Changes to a nanobody against a mechanosensitive ion channel family protein

The target, from Planctomycetota and possibly one domain of the protein: MKQEEIINLVQQKLDMHQPKDYRLDVEPRSVRQEQDWWFVGVKPSTAGIRRYSYYDVMAQVSREIEDQCGVNITLVPPPSGVRRKD

The starting nanobody: QVQLQESGGGLVQAGGSLRLSCAASGSVSIILKAGWYRQAPGKEREFVAGIKLAGNTDYADSVKGRFTISRDNAKNTVYLQMNSLKPEDTAVYYCAVALSFSYSGYLRSESAYDYWGQGTQVTVSS

Modelled complex:
């Protein structure tokens, strides 16, 4: 699978589980693959959102993508202050 | 929007083989799941085989070991290789695909699929 396809897949599923007061969006530059496993960074649209407020949404989206598509994936918060290696 | 075209059906003697194809056309994004179903005269439509985007498969017990589902994502096409055919396999075979997430990931649930083909006849003679 291509990185663009993973981004679109994750965003589509996130859009089914969006919080009421803010959005969760894929951070495209945080997407990486290690062997057969995808790691996808997800960022809230608003600063100051407590991290635990959306971790359950990210875990649920990861599980549902694996269950419905068979894709090995984990949604993560993006790295703080340090850009991931390209 | 999306149309499914099955092909490859026909008449075959018991013990023979057929390969069904299901080509998706129109506004096809990515096929999340695909399945084959069949309906014999006087019977309810039943699950035959299903495949997820990453290649995970499921088969009805009656076809396990004889039928193989596969997919070609570049061509938006799903296949069913049917070997060691029996008269009991005679039915109209339907292709089904999901292009959007459903509430359930279960391959055997007909409600998991967005689009259905018109069906292709498979007849197995003794």
């Amino acid at each position: 699978m291509k990185q663009e396809e993973i981004i679109n897949l994750v965003q589509q599923k996130l859009d089914m589980h969006q919080p009421k007061d803010y959005r969760l969006d894929v951070e495209p530059r945080s997407v990486r693959q290690e062997q057969d496993w995808w790691f996808v960074g997800v960022k809230p649209s608003t600063a100051g959102i407590r991290r635990y407020s959306y971790y359950d949404v990210m875990a649920q989206v990861s599980r549902e993508i694996e269950d419905q598509c068979g894709v090995n994936i984990t949604l993560v918060p993006p790295p703080s202050g340090v850009r991931r290696k390209d | 929007q999306v149309q499914l075209q099955e092909s490859g059906g026909g008449l075959v003697q018991a013990g023979g083989s057929l390969r069904l194809s299901c080509a998706a056309s129109g506004s096809v994004s990515i096929i999340l799941k695909a399945g084959w179903y069949r309906q014999a005269p006087g019977k309810e439509r039943e699950f035959v085989a299903g495949i997820k985007l990453a290649g995970n498969t499921d088969y009805a017990d009656s076809v396990k070991g004889r039928f193989t589902i596969s997919r070609d994502n570049a061509k938006n096409t799903v296949y069913l290789q049917m070997n060691s055919l029996k008269p009991e396999d005679t039915a109209v075979y339907y292709c089904a695909v999901a292009l959007s997430f459903s509430y359930s990931g279960y391959l055997r649930s007909e409600s998991a699929y967005d689009y259905w083909g018109q069906g292709t006849q498979v007849t197995v003679s003794s």

The target's site comprises helical residues E5, L9, Q12, K13, M16 and I65 through C69, with M1, G70 and V71 in loops. Numbering is sequential along each chain, with no antibody scheme, and every change is on the binder. All structures and binding outcomes here are computed, not measured.

Trial 1 changes K to R at position 33 in CDR1 and D to N at position 114 in CDR3. The starting design has no reliable placement, so neither old residue has known contacts. The pair is predicted to outperform the start and becomes the running best. R33 lies against target Q68 and hydrogen-bonds to its side chain and backbone, while N114 makes no lasting contact. Arginine's long reach and multiple donors make it the likelier contributor, though neither change is tested alone.

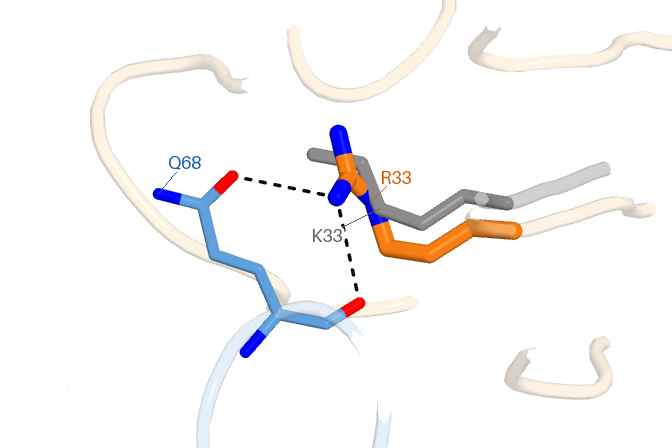
K to R at position 33 beside target Q68, with the old side chain gray, the new one orange and target residues blue. The close-ups each come from a single predicted structure, whose polar contacts are dashed; only those that persist from model to model count as bonds in the text.

Trial 2 changes A to R at position 54 in CDR2 and S to T at position 102. A54 pairs backbone to backbone with target C69 and rests on G70 and V71; S102 forms a backbone hydrogen bond to target Q68. The predicted effect on affinity is detrimental. The model no longer places the binder reliably, perhaps because arginine is too bulky where the chains run so close.

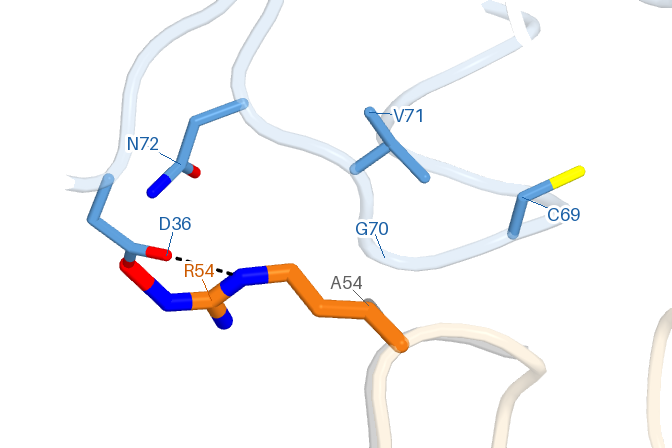
A to R at position 54, with target C69, G70 and V71.

Trial 3 changes F to Q at position 101 and S to H at position 104. F101 nestles among target L9, Q12, K13, M16, I65, Q68 and C69, while S104 grazes D67 and Q68. Predicted affinity is greatly decreased relative to the running best. No clear binding mode remains. A polar amide is probably a poor substitute for a ring in this largely nonpolar pocket.

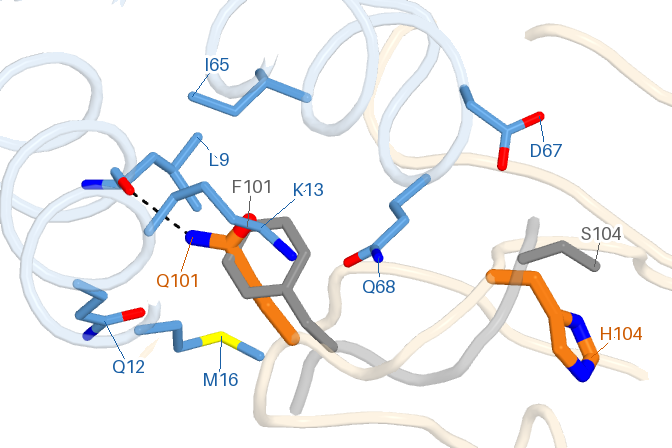
F to Q at position 101 and S to H at position 104, with target L9, M16, I65 and D67.

Trial 4 changes N to T at position 56, which brushes target C69 and G70, and again F to Q at position 101 in the pocket. Predicted binding drops sharply, and the placement is uncertain. The change shared with trial 3 points to the lost ring as the likely cause.

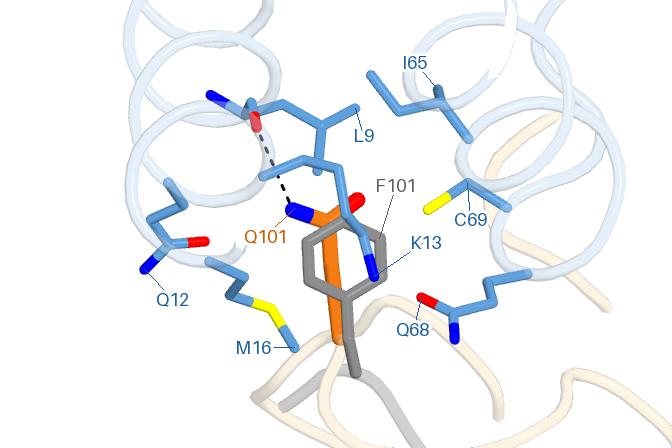
F to Q at position 101, with target L9, Q12, M16 and I65.

Trial 5 changes I to L at position 30, R to K at 33, L to K at 53 and F to V at 101. On the target, I30 skims E5, R33 holds Q68, L53 touches M1 and pairs with C69, and F101 fills the pocket. The set is predicted to underperform the running best by far. No dependable complex emerges. Valine may underfill the pocket, but other central contacts change too.

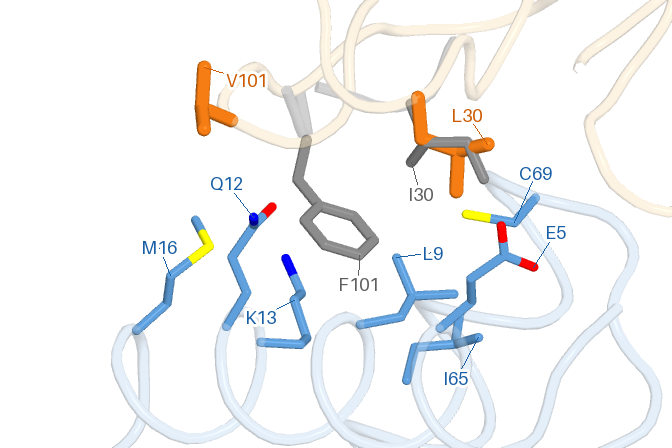
F to V at position 101 and I to L at position 30, laid onto the earlier pose, with target E5, L9 and I65.

Trial 6 changes R to E at position 33, K to L at 52, A to G at 54 and G to M at 105. R33 bonds to target Q68, K52 to the D67 backbone and A54 to the C69 backbone, while G105 bonds to D67 through its own backbone. The expected effect on affinity is strongly detrimental. The binder has no settled position, plausibly because donors at 33 and 52 disappear together.

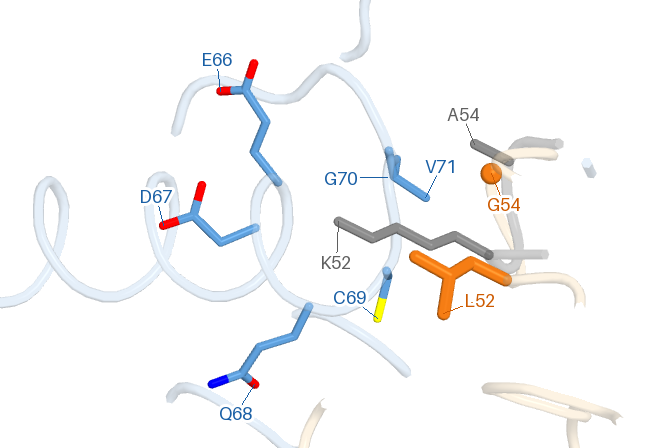
K to L at position 52 and A to G at position 54, with target E66 through V71.

Trial 7 changes N to Y at position 56 and S to V at position 104. The old residues lightly touch target C69 and G70, and D67 and Q68, respectively. Computed affinity falls far below the running best, and the placement becomes unreliable. Such faint contacts do not explain the loss; crowding or altered loop shape might.

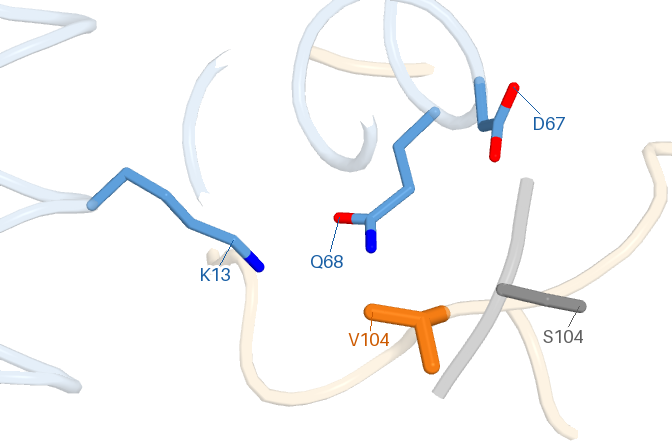
S to V at position 104, with target K13, D67 and Q68.

Trial 8 changes R to I at position 33, S to D at 104, L to M at 107 and N to D at 114. R33 holds target Q68, S104 grazes D67 and Q68, and the others have no persistent contact. Predicted binding drops, leaving no clear pose. Isoleucine cannot supply arginine's hydrogen bonds, and aspartate at 104 may repel target D67.

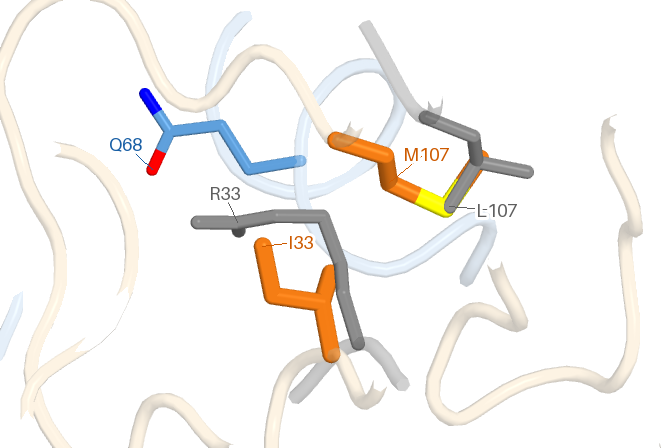
R to I at position 33 and L to M at position 107, with target Q68.

Trial 9 changes F to G at position 101 and Y to L at position 103. F101 occupies the pocket and Y103 brushes target Q68. The pair is predicted to fall well short of the running best. The model finds no firm placement, probably because glycine empties the pocket and loosens CDR3.

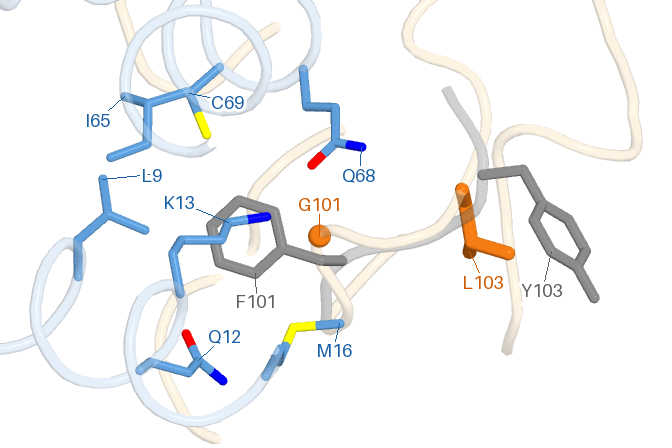
F to G at position 101 and Y to L at position 103, with target L9, M16, I65 and Q68.

Trial 10 changes R to Q at position 33, N to L at 56, Y to V at 103 and G to S at 105. R33 bonds to target Q68 and G105 to D67, while N56 and Y103 touch the site's edge. The modelled effect on affinity is detrimental, and the pose is again uncertain. Glutamine may lack arginine's reach, or the loop may need glycine's flexibility.

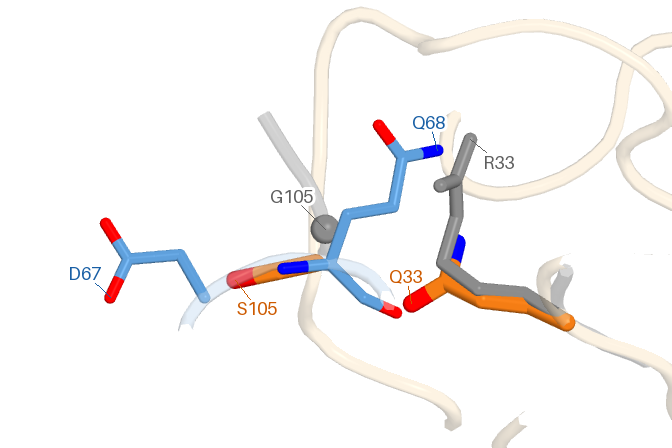
G to S at position 105 and R to Q at position 33, with target D67 and Q68.

Trial 11 changes L to H at position 53, S to H at 100, S to T at 102 and Y to N at 106. L53 lies on target M1 and C69 and pairs with the C69 backbone, S102 bonds to Q68, and the others make no regular contact. Predicted affinity is greatly increased, and all four changes carry forward.

H53 and T102 keep the backbone bonds, and H53 still touches target M1. H100 grazes target Q68 and N106 grazes D67. Binder H53 and F101 no longer lean on target C69, while binder I30 settles on M1 and L32 on L9. This suggests a better-seated CDR1, though no single change can be credited. T102's presence here also makes R54 the likelier problem in trial 2.

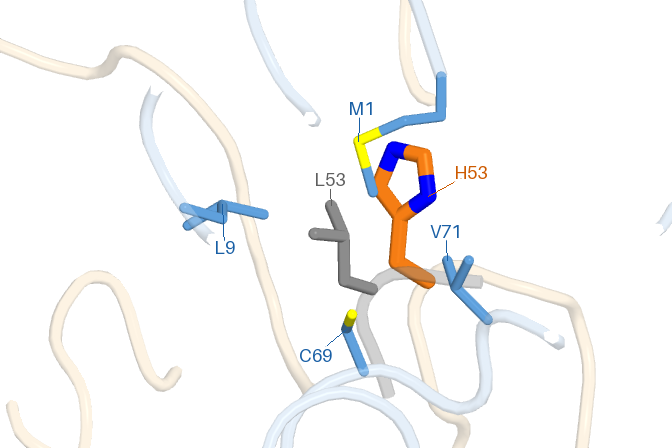
L to H at position 53, with target M1, L9, C69 and V71.

Trial 12 changes K to L at position 52 and Y to V at position 103. K52 bonds to the target's D67 backbone and lies along C69 and G70; Y103 skims Q68. Predicted binding drops steeply. L52 keeps only the C69 contact, V103 still skims Q68, and binder R33 stops resting against Q68. The likeliest loss is lysine's amine, which suits an exposed backbone carbonyl as leucine cannot.

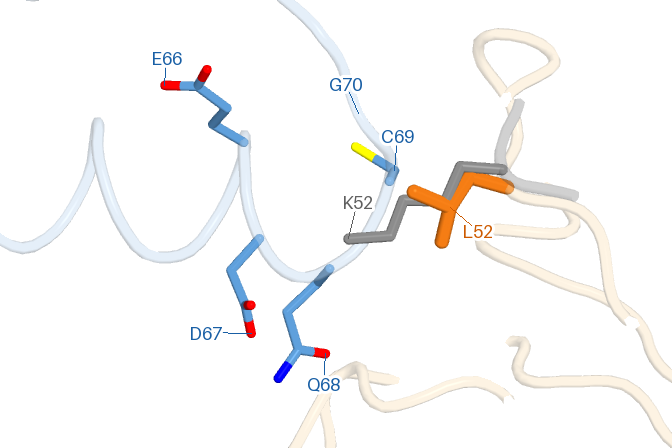
K to L at position 52, with target E66 through G70.

Trial 13 changes Y to E at position 103 and N to R at position 106, which lightly touch target Q68 and D67, respectively. The pair is predicted to outperform the running best and replaces it. The new residues make the same faint contacts, which leaves the gain unexplained. Attraction between R106 and the target's acidic E66 and D67 is possible, but no salt bridge appears.

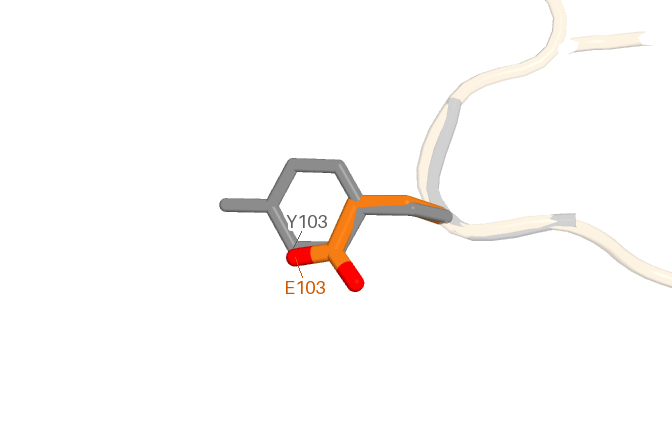
Y to E at position 103, with no target residue close enough to draw.

Trial 14 changes R to P at position 33, A to R at 54, N to L at 56 and F to I at 101. R33 bonds to target Q68, A54 pairs with C69, N56 brushes G70 and F101 fills the pocket. The predicted effect on affinity is severely detrimental. No trustworthy pose survives, which is consistent with disturbing anchors in all three loops.

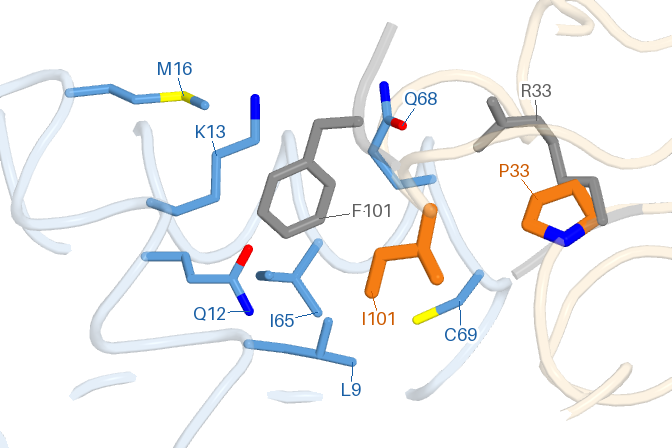
F to I at position 101 and R to P at position 33, laid onto the earlier pose, with target L9, I65 and Q68.

Trial 15 changes R to A at position 33, H to L at 53, T to L at 102 and R to S at 106. R33 and T102 bond to target Q68, H53 touches M1 and pairs with C69, and R106 grazes D67. Expected affinity is much lower than for the running best. A33 and S106 lose steady contact, while L53 and L102 keep their backbone bonds. Binder L53 and F101 regain packing on target C69, but binder K52 leaves G70 and G105 loses its bond to D67. The added packing apparently cannot replace the lost polar contacts.

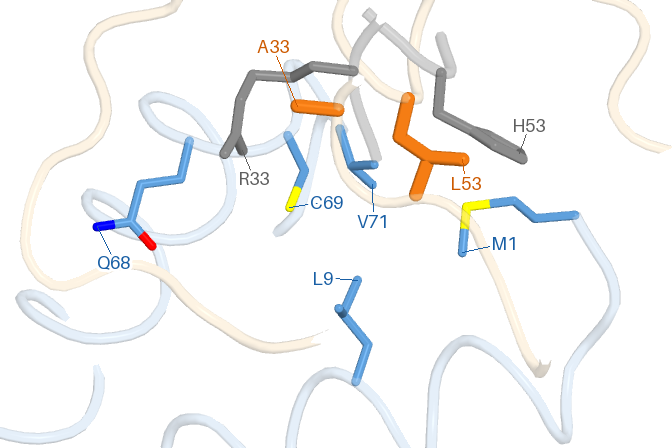
H to L at position 53 and R to A at position 33, with target M1, Q68 and C69.

Trial 16 changes L to H at position 32 and H to L at position 53. L32 rests on target L9 and C69, while H53 touches M1 and pairs with C69. Predicted binding drops substantially. H32 keeps its packing and adds a hydrogen bond to target Q12, and L53 again leans on C69, yet binder G105 loses its bond to D67. That loss accompanies both returns to L53, hinting at a shifted fit, although burying a polar histidine could also be costly.

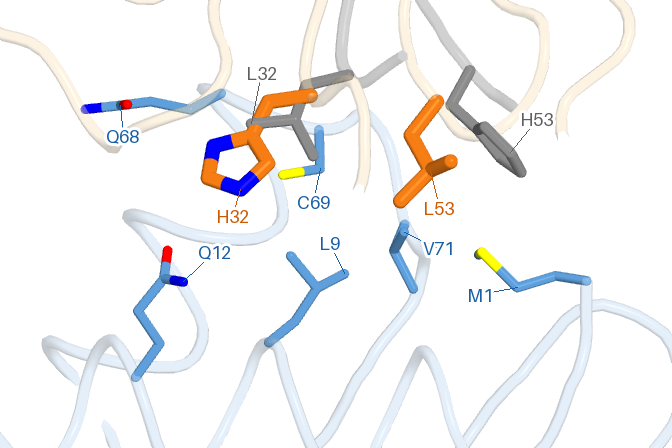
H to L at position 53 and L to H at position 32, with target M1, L9, Q12 and C69.

Trial 17 changes K to E at position 52, F to L at 101, E to I at 103 and S to R at 104. K52 bonds to the target's D67 backbone, F101 occupies the pocket, and E103 and S104 brush Q68. The set is predicted to trail the running best by a wide margin. Its placement is unresolved. Glutamate puts a negative charge where a donor met a carbonyl, and leucine probably fills the pocket less well.

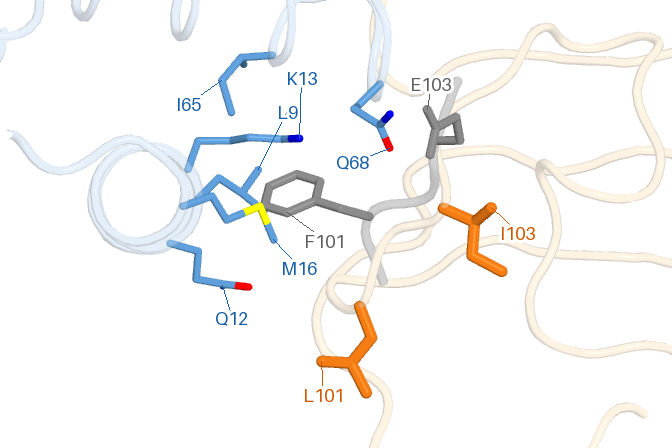
F to L at position 101 and E to I at position 103, laid onto the earlier pose, with target L9, Q12, I65 and Q68.

The best design overall comes from trial 13. It differs from the start by R33, H53, H100, T102, E103, R106 and N114, has a confidently modelled interface, and is predicted to bind far better.

Its sequence: QVQLQESGGGLVQAGGSLRLSCAASGSVSIILRAGWYRQAPGKEREFVAGIKHAGNTDYADSVKGRFTISRDNAKNTVYLQMNSLKPEDTAVYYCAVALHFTESGRLRSESAYNYWGQGTQVTVSS

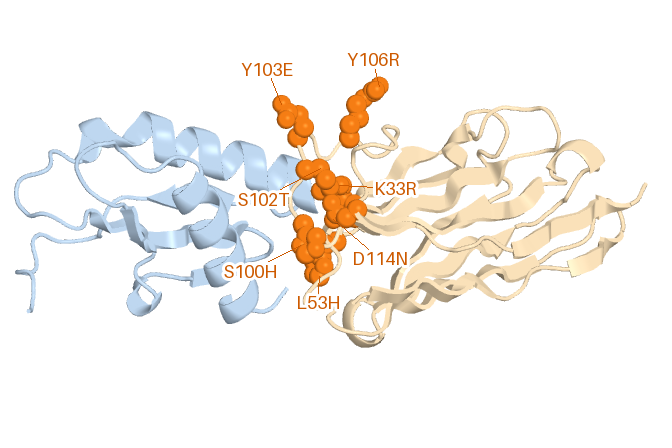
The final complex, with the target pale blue, the binder pale orange and side chains that differ from the start as orange spheres.

The predictions favor a binder that fills the pocket between the target's helices and hydrogen-bonds along D67 to C69. Binder F101 supplies the ring against target L9, Q12, K13, I65 and Q68, with nonpolar I30 and L32 covering M1, E5 and L9. Long, positive donors suit binder positions 33 and 52: arginine for target Q68 and lysine for the D67 backbone. Binder H53 and a small A54 pair with the target's C69 backbone, while T102 and a flexible G105 add backbone bonds to Q68 and D67.

The predictions argue against smaller or polar residues at binder position 101, losing the donors at 33 or 52, bulk at 54, and leucine's return at 53. They also counsel caution in replacing N56 and S104, despite their faint contacts. Because every trial combines changes, these preferences remain inferences.